An acidic protein surface poses a problem of balance: a binder has to accommodate its carboxylates, which are costly to pull out of water, while still finding nonpolar surface to cover. The target here was a DUF1902 domain-containing protein from the Burkholderia cepacia complex, where the site spanned strands, loops and a glutamate-rich helix. The binder was a nanobody. Every structure and binding outcome below came from prediction, and none was measured.

Target sequence: MSKVKVLALWDADAGVFSARSDDVRGFNVEAETMPELIREIEDMLPEMMRENGMEVGSGVDYEIDAQYHGVAHALEA

Starting nanobody: EVQLVESGGGLVQTGDSLRLSCAASGSDIGGATMAWFRQAPGKQRELVARVYRSGRTRYADFAKVRFTISRDTAKQTVYLQMSSLRPEDTAVYYCAVLLDSERYWGQGTQVTVSS

Computed backbone of the complex, before any changes:
């Protein structure tokens, strides 16, 4: 069966990854690191699915697609 | 569009308490994640605390004991109760709202803690 898709984007102004899902309305979590973000997702995703009337069962299979945009500066000594 | 206005900052002494408030307008924030961040001179902005739509909270390690975030959905307001303030807490404190995958920031309120 399909996994719940979670999109995580780096927000440089806040210094966090913000996560959402097109599959689960109103699901939004954020954290400073990916390990912390995973904890927030696992904490909140089942509850948000229940609020959307989705079946949760014994657990939720999900996957994260993460995007980070930065600049690697070419520094001349 | 959401507009955020912080208040409650000021100059206090070590050991004092302060309560910061953030009033939201423009849109209903009942479904939002709300947070406080702070930025000290020469440092990057850092999370202080957040409260999710569910009421679940998360705190930075430095804030877990001394600070409490709360929200009043009827008043469209989020609070940060700060206790046992130290000079290291001196910073501009920013309210933030994450709503529908967009983040909105207030202008900030200065908190200065003297020795």
């Amino acid at each position: 069966m399909s996994k719940v898709k979670v999109l995580a984007l780096w927000d440089a102004d806040a210094g966090v990854f913000s996560a959402r899902s097109d599959d689960v309305r109103g699901f939004n979590v954020e954290a400073e690191t990916m390990p912390e973000l995973i904890r927030e997702i696992e904490d909140m995703l089942p509850e948000m699915m229940r609020e959307n009337g989705m079946e949760v069962g014994s657990g939720v299979d999900y996957e994260i697609d993460a995007q980070y945009h930065g600049v690697a500066h070419a520094l001349e000594a | 569009e959401v507009q955020l206005v912080e208040s409650g900052g000021g100059l206090v002494q070590t050991g004092d308490s302060l309560r910061l408030s953030c009033a939201a307008s423009g849109s209903d924030i009942g479904g939002a994640t709300m947070a406080w961040f702070r930025q000290a001179p020469g440092k990057q902005r850092e999370l202080v605390a957040r409260v999710y739509r569910s009421g679940r909270t998360r705190y930075a390690d430095f804030a877990k004991v001394r600070f409490t975030i709360s929200r009043d959905t009827a008043k469209q307001t989020v609070y940060l109760q700060m206790s046992s303030l130290r000079p290291e807490d001196t910073a501009v404190y920013y309210c933030a709202v994450l709503l529908d995958s967009e983040r909105y920031w207030g202008q900030g309120t200065q908190v200065t803690v003297s020795s």

Residues were numbered sequentially along each chain, without an antibody numbering scheme, and all mutations were in the binder.

Round 1 tried L98E in CDR3, where the leucine had rested against target N28. The mutation was predicted to hurt binding, and the starting design remained the running best. The variant could not be placed reliably on the target. A likely reason was repulsion between the new carboxylate and nearby target E30.

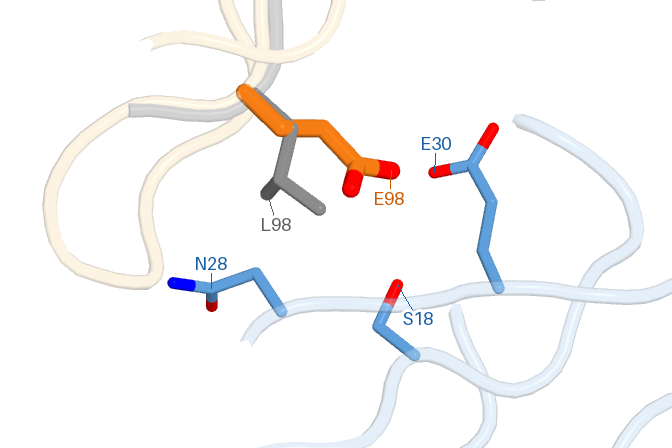
L98E laid onto the earlier pose near target S18, N28 and E30, with the old side chain gray, the new one orange and target residues blue. Dashes in these pictures mark polar contacts in a single prediction; the description keeps to bonds found in a majority of the models.

Round 2 combined Y52F/L98F. Y52, in CDR2, had lain against target V29 and E40, and L98 against target N28. By the model's reckoning, this variant was a weaker binder than the running best. Its pose was uncertain, so either the missing hydroxyl at 52 or the bulkier ring at 98 could have been responsible.

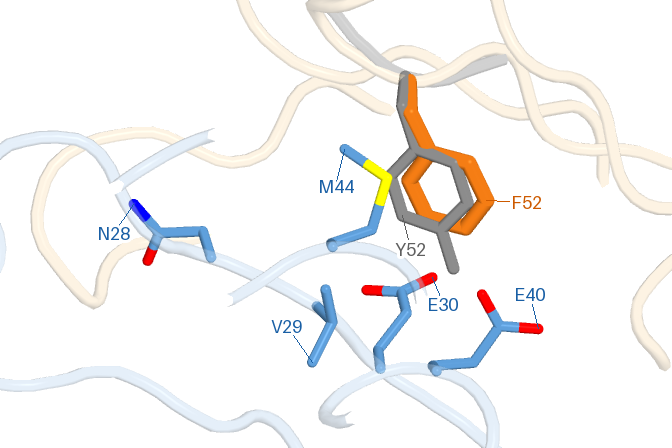
Y52F laid onto the earlier pose, with target N28, V29, E30, E40 and M44.

Round 3 made R103Y in CDR3. The arginine had formed salt bridges with target D11 and E30, hydrogen-bonded to S18 and touched A14. With the tyrosine installed, the nanobody was expected to be an inferior binder, and the change was dropped. No dependable pose emerged, probably because a neutral ring could not replace a cation between acidic side chains.

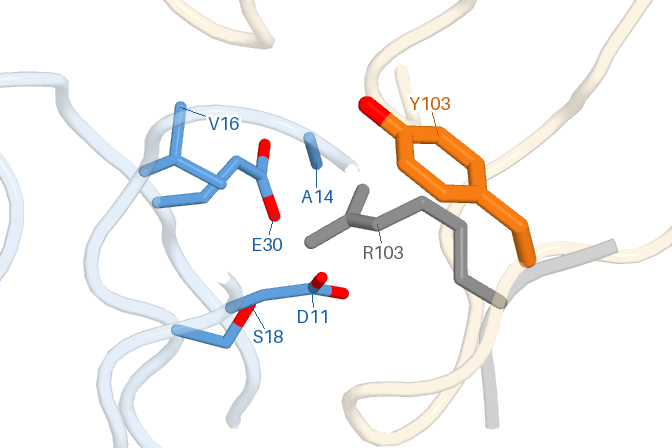
R103Y beside target D11, A14, V16, S18 and E30.

Round 4 turned to Y52K/R56Q in CDR2, replacing the ring that met target V29 and E40 and the arginine paired with target D43. The pair was predicted to weaken binding and was discarded. The model found no convincing arrangement. Net charge was unchanged, which suggested that the lost ring or the placement of the charge mattered, though the mutations were not separated.

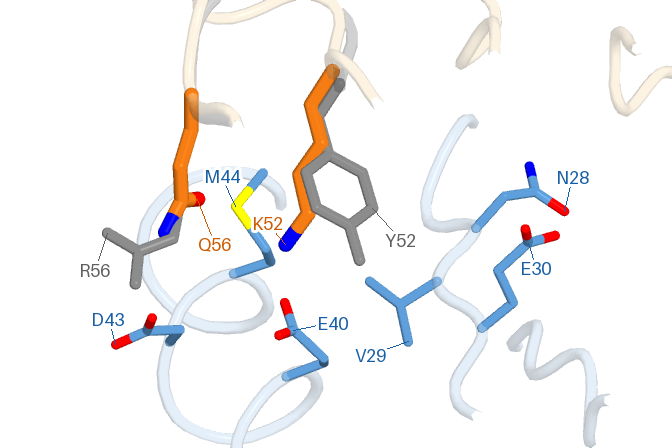
Y52K/R56Q laid onto the earlier pose, near target V29, E30, E40, D43 and M44.

Round 5 paired L98R/S101Y in CDR3. Both old residues had engaged target N28, the leucine by touch and the serine by a hydrogen bond. The model rated this variant a far stronger binder, and it became the running best. R98 formed a salt bridge with target E30 and hydrogen-bonded to S18, N28 and the V29 backbone. Y101 spread across target L7, L9, S18, A19 and R20, with hydrogen bonds to the backbone of L7 and R20. Binder D100 also gained a salt bridge with target R20. Matching a charge and covering partly nonpolar strands both plausibly helped, but neither mutation was tested alone.

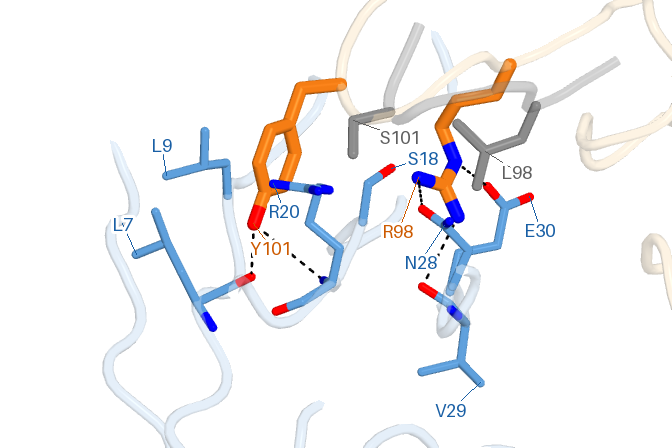
L98R/S101Y with target L7, L9, S18, R20, N28, V29 and E30.

Round 6 tried D100G, removing the CDR3 aspartate that lay against target R20 and paired with its charge. The resulting nanobody was computed to be a much poorer binder and was set aside. Glycine only grazed target S18, R20 and N28, and the pose shifted, costing binder Y52 its hydrogen bond to the target E30 backbone. The salt bridge had probably helped anchor the loop, and glycine may also have loosened it.

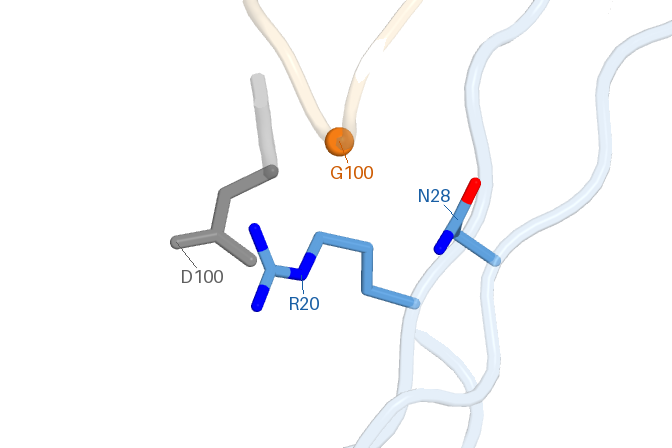
D100G next to target R20 and N28.

Round 7 introduced D100N/Y101H, altering both the partner of target R20 and the ring covering target L7, L9 and their neighbors. Predicted binding suffered heavily, so the running best stood. No trustworthy pose was found. Asparagine lacked the charge and histidine offered a smaller, more polar ring, and either could have undermined the hold on the strands.

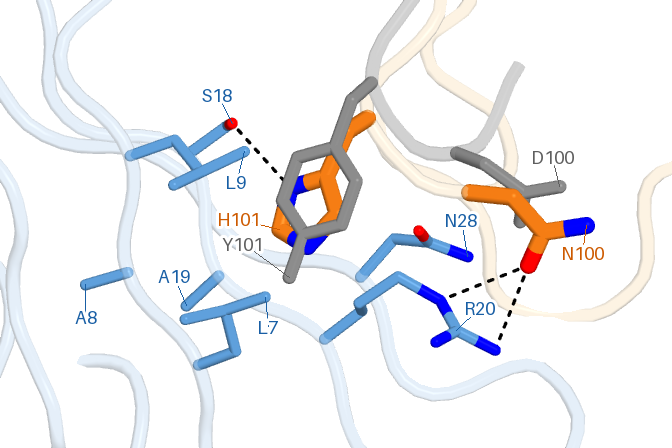
D100N/Y101H with target L7, L9, S18, A19, R20 and N28.

Round 8 made R56N. At this stage the arginine formed salt bridges with target D43 and E47 and leaned on M44. In the model's estimate, the variant was far weaker than the running best, and it was not kept. Its placement was unresolved. In this pose, a short neutral amide probably could not replace the arginine's reach to the helix carboxylates.

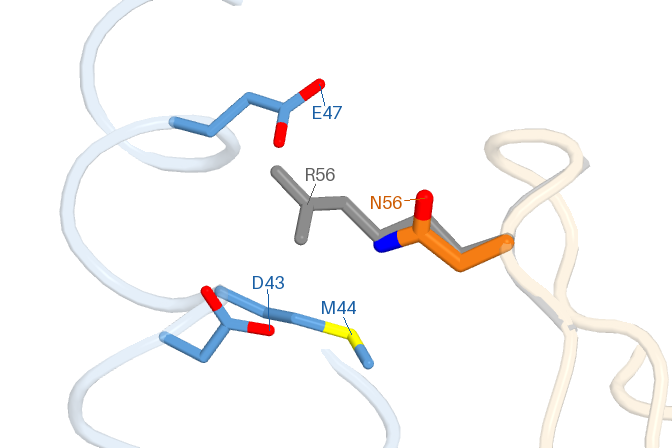
R56N laid onto the earlier pose, facing target D43, M44 and E47.

Round 9 tested Y52W. The tyrosine had touched target V29 and M44 and hydrogen-bonded to E40 and the E30 backbone. With tryptophan in place, the nanobody was predicted to be a superior binder, and it became the running best. W52 kept a hydrogen bond to the target E30 backbone and settled against A31, E36 and E40. The pose shifted: binder T33 gained hydrogen bonds to the backbone of target N28 and E30, while binder R56 left target M44 and E47. A broader ring that could still donate a hydrogen bond seemed to suit this spot, although the reseating may have contributed as much.

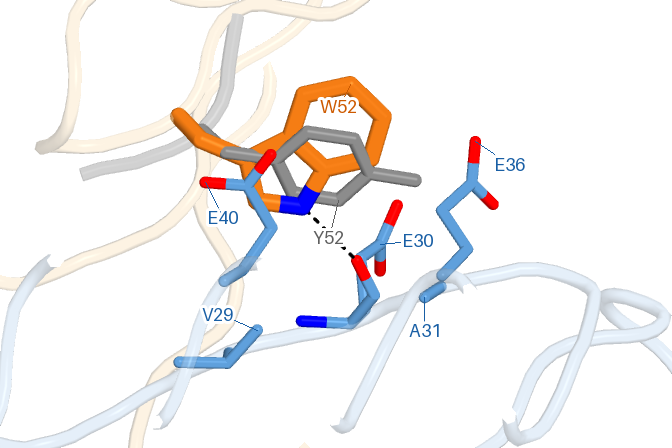
Y52W with the old binder laid onto the new pose, near target V29, E30, A31, E36 and E40.

Round 10 applied D100G to this running best, in which the aspartate paired with target R20 and its backbone hydrogen-bonded to target N28. The mutation was predicted to hurt binding badly and was rejected. This time no reliable pose formed. A large loss in both backgrounds strengthened the case for the aspartate as an anchor.

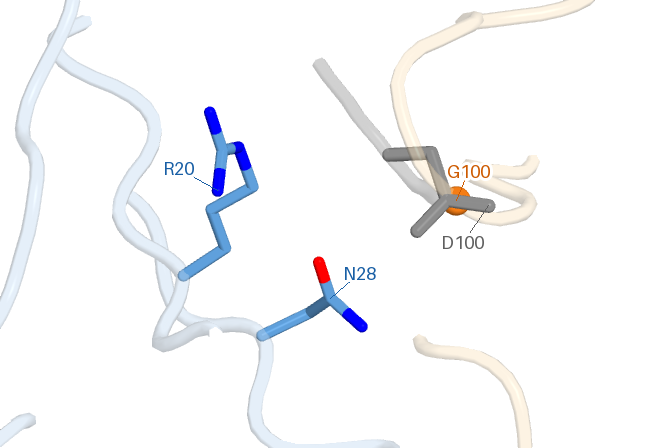
D100G in the W52 background, with target R20 and N28.

Round 11 made T33I in CDR1. The threonine had touched target V29 and E30, hydrogen-bonded to the E30 backbone and paired its own backbone with that of N28. By the model's reckoning, the variant was a much weaker binder, and threonine stayed. Isoleucine touched target N28 and V29 but made none of those hydrogen bonds, and binder W52 lost its bond to the target E30 backbone too. Both side chains are branched, so the likely trouble was a nonpolar group replacing the hydroxyl beside exposed backbone.

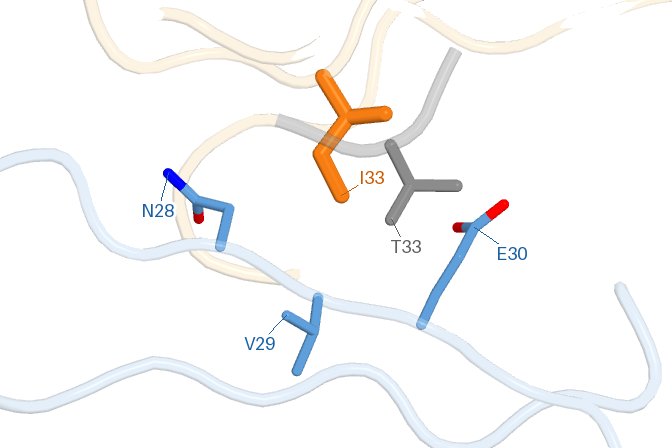
T33I against target N28, V29 and E30.

Round 12 applied R56N in the shifted pose. The arginine now formed salt bridges with target E40 and D43, but also pressed against the like charge of R39. With asparagine installed, the nanobody was expected to bind better, and it became the running best. N56 hydrogen-bonded to target E40 and D43 while still touching R39, and binder G31 gained a backbone hydrogen bond with target N28. The amide apparently satisfied the acids without repelling the arginine. The mutation that had been so costly in round 8 now faced different neighbors.

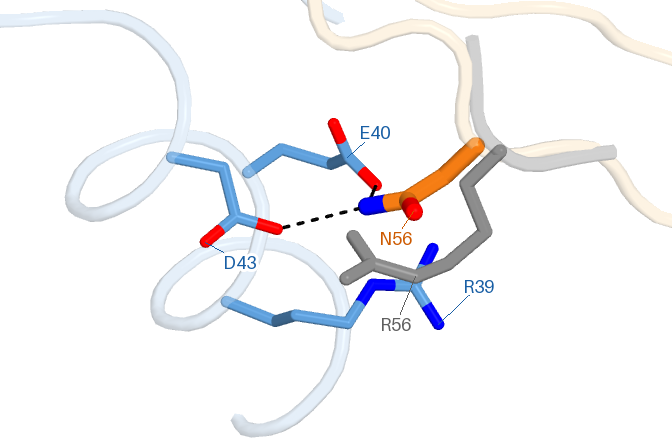
R56N among target R39, E40 and D43.

Round 13 combined R50H/R58L in CDR2. R50 had formed salt bridges with target E30 and E32, and R58 with target E32 and E36. Predicted binding fell sharply, and neither mutation was carried forward. The complex could not be modelled with confidence. The acidic cluster had probably been left short of counter-charge, though each arginine's share was unknown.

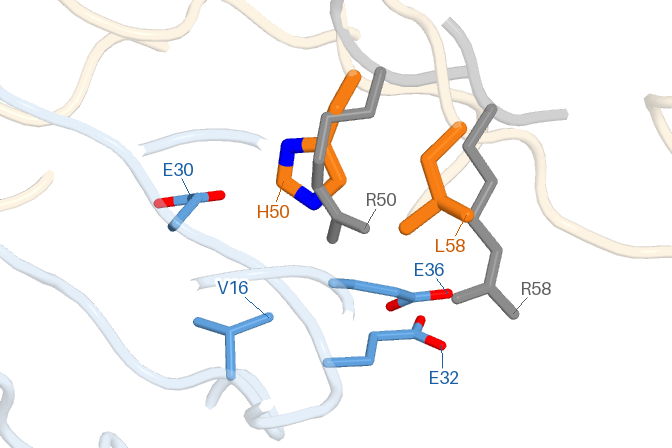
R50H/R58L with target V16, E30, E32 and E36.

Round 14 tried G31T in CDR1, where the glycine's backbone hydrogen-bonded to that of target N28. The model judged the variant far weaker than the running best, which stayed in place. No clear pose emerged. A branched side chain may have crowded the target loop or disfavored a backbone shape open to glycine.

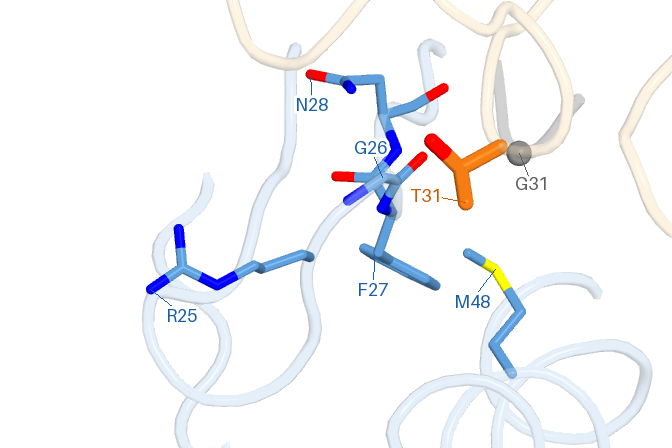
G31T laid onto the earlier pose, beside target R25, G26, F27, N28 and M48.

Round 15 paired R53Q/S54Y in CDR2. R53 had lain along target M44 and formed salt bridges with E47 and E51, while S54 hydrogen-bonded to target E40 and touched D43. With both installed, the nanobody was computed to be a greatly inferior binder, and the pair was dropped. Its position on the target was uncertain. Lost charge at 53, crowding at 54 or both could have been the cause.

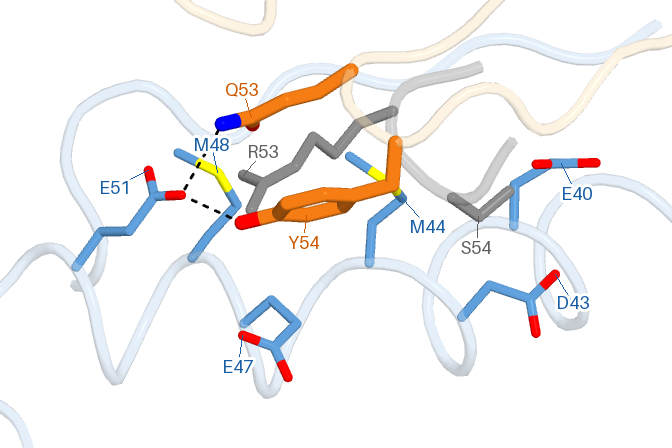
R53Q/S54Y along target E40, D43, M44, E47, M48 and E51.

Round 16 introduced S54W/L99Y, replacing the serine beside target E40 and D43 and the CDR3 leucine that touched target N28. These mutations were predicted to hurt binding severely and were not kept. The variant had no dependable pose. As in round 15, a large ring may not have fitted at 54, but both trials carried another mutation that could explain the loss.

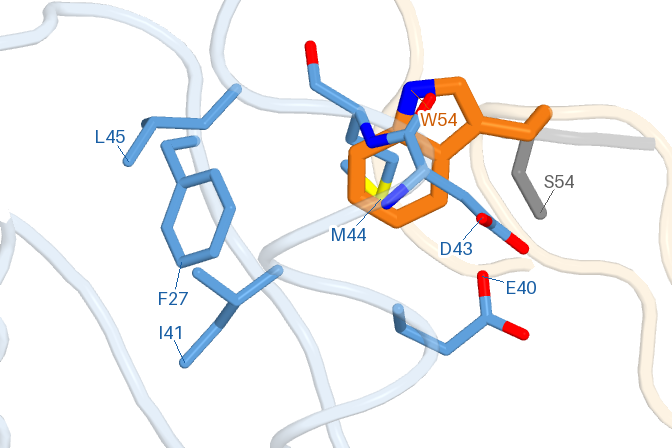
S54W laid onto the earlier pose, near target F27, E40, I41, D43, M44 and L45.

The best design overall was that of round 12, carrying Y52W/R56N/L98R/S101Y. It had a confidently modelled interface and was predicted to bind far better than the start.

Final nanobody: EVQLVESGGGLVQTGDSLRLSCAASGSDIGGATMAWFRQAPGKQRELVARVWRSGNTRYADFAKVRFTISRDTAKQTVYLQMSSLRPEDTAVYYCAVRLDYERYWGQGTQVTVSS

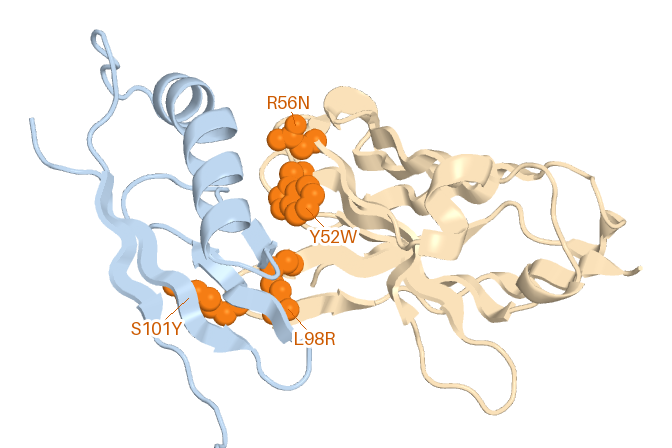
The final complex, with the target pale blue, the binder pale orange and side chains that differ from the start as orange spheres.

For this target, the predictions favored charge matched to each local patch. Binder arginines at 50, 58, 98 and 103 served the acidic stretch of target D11, E30, E32 and E36, and binder R53 served target E47 and E51. Near the target's own arginines the preference changed, to an aspartate at 100 for R20 and, once the pose had shifted, a neutral amide at 56 beside R39.

They also favored aromatic rings able to hydrogen-bond: tryptophan at 52, between the target E30 backbone and the helix, and tyrosine at 101, over target L7 and L9. Small binder residues, G31 and T33, secured the target backbone around N28 and E30. The changes to avoid were an acid at 98, removal of the charges at 100 or 103, a branched side chain at 31 and a nonpolar one at 33. On the weaker evidence of paired mutations, the predictions also favored keeping the arginines at 50, 53 and 58 and a small polar residue at 54.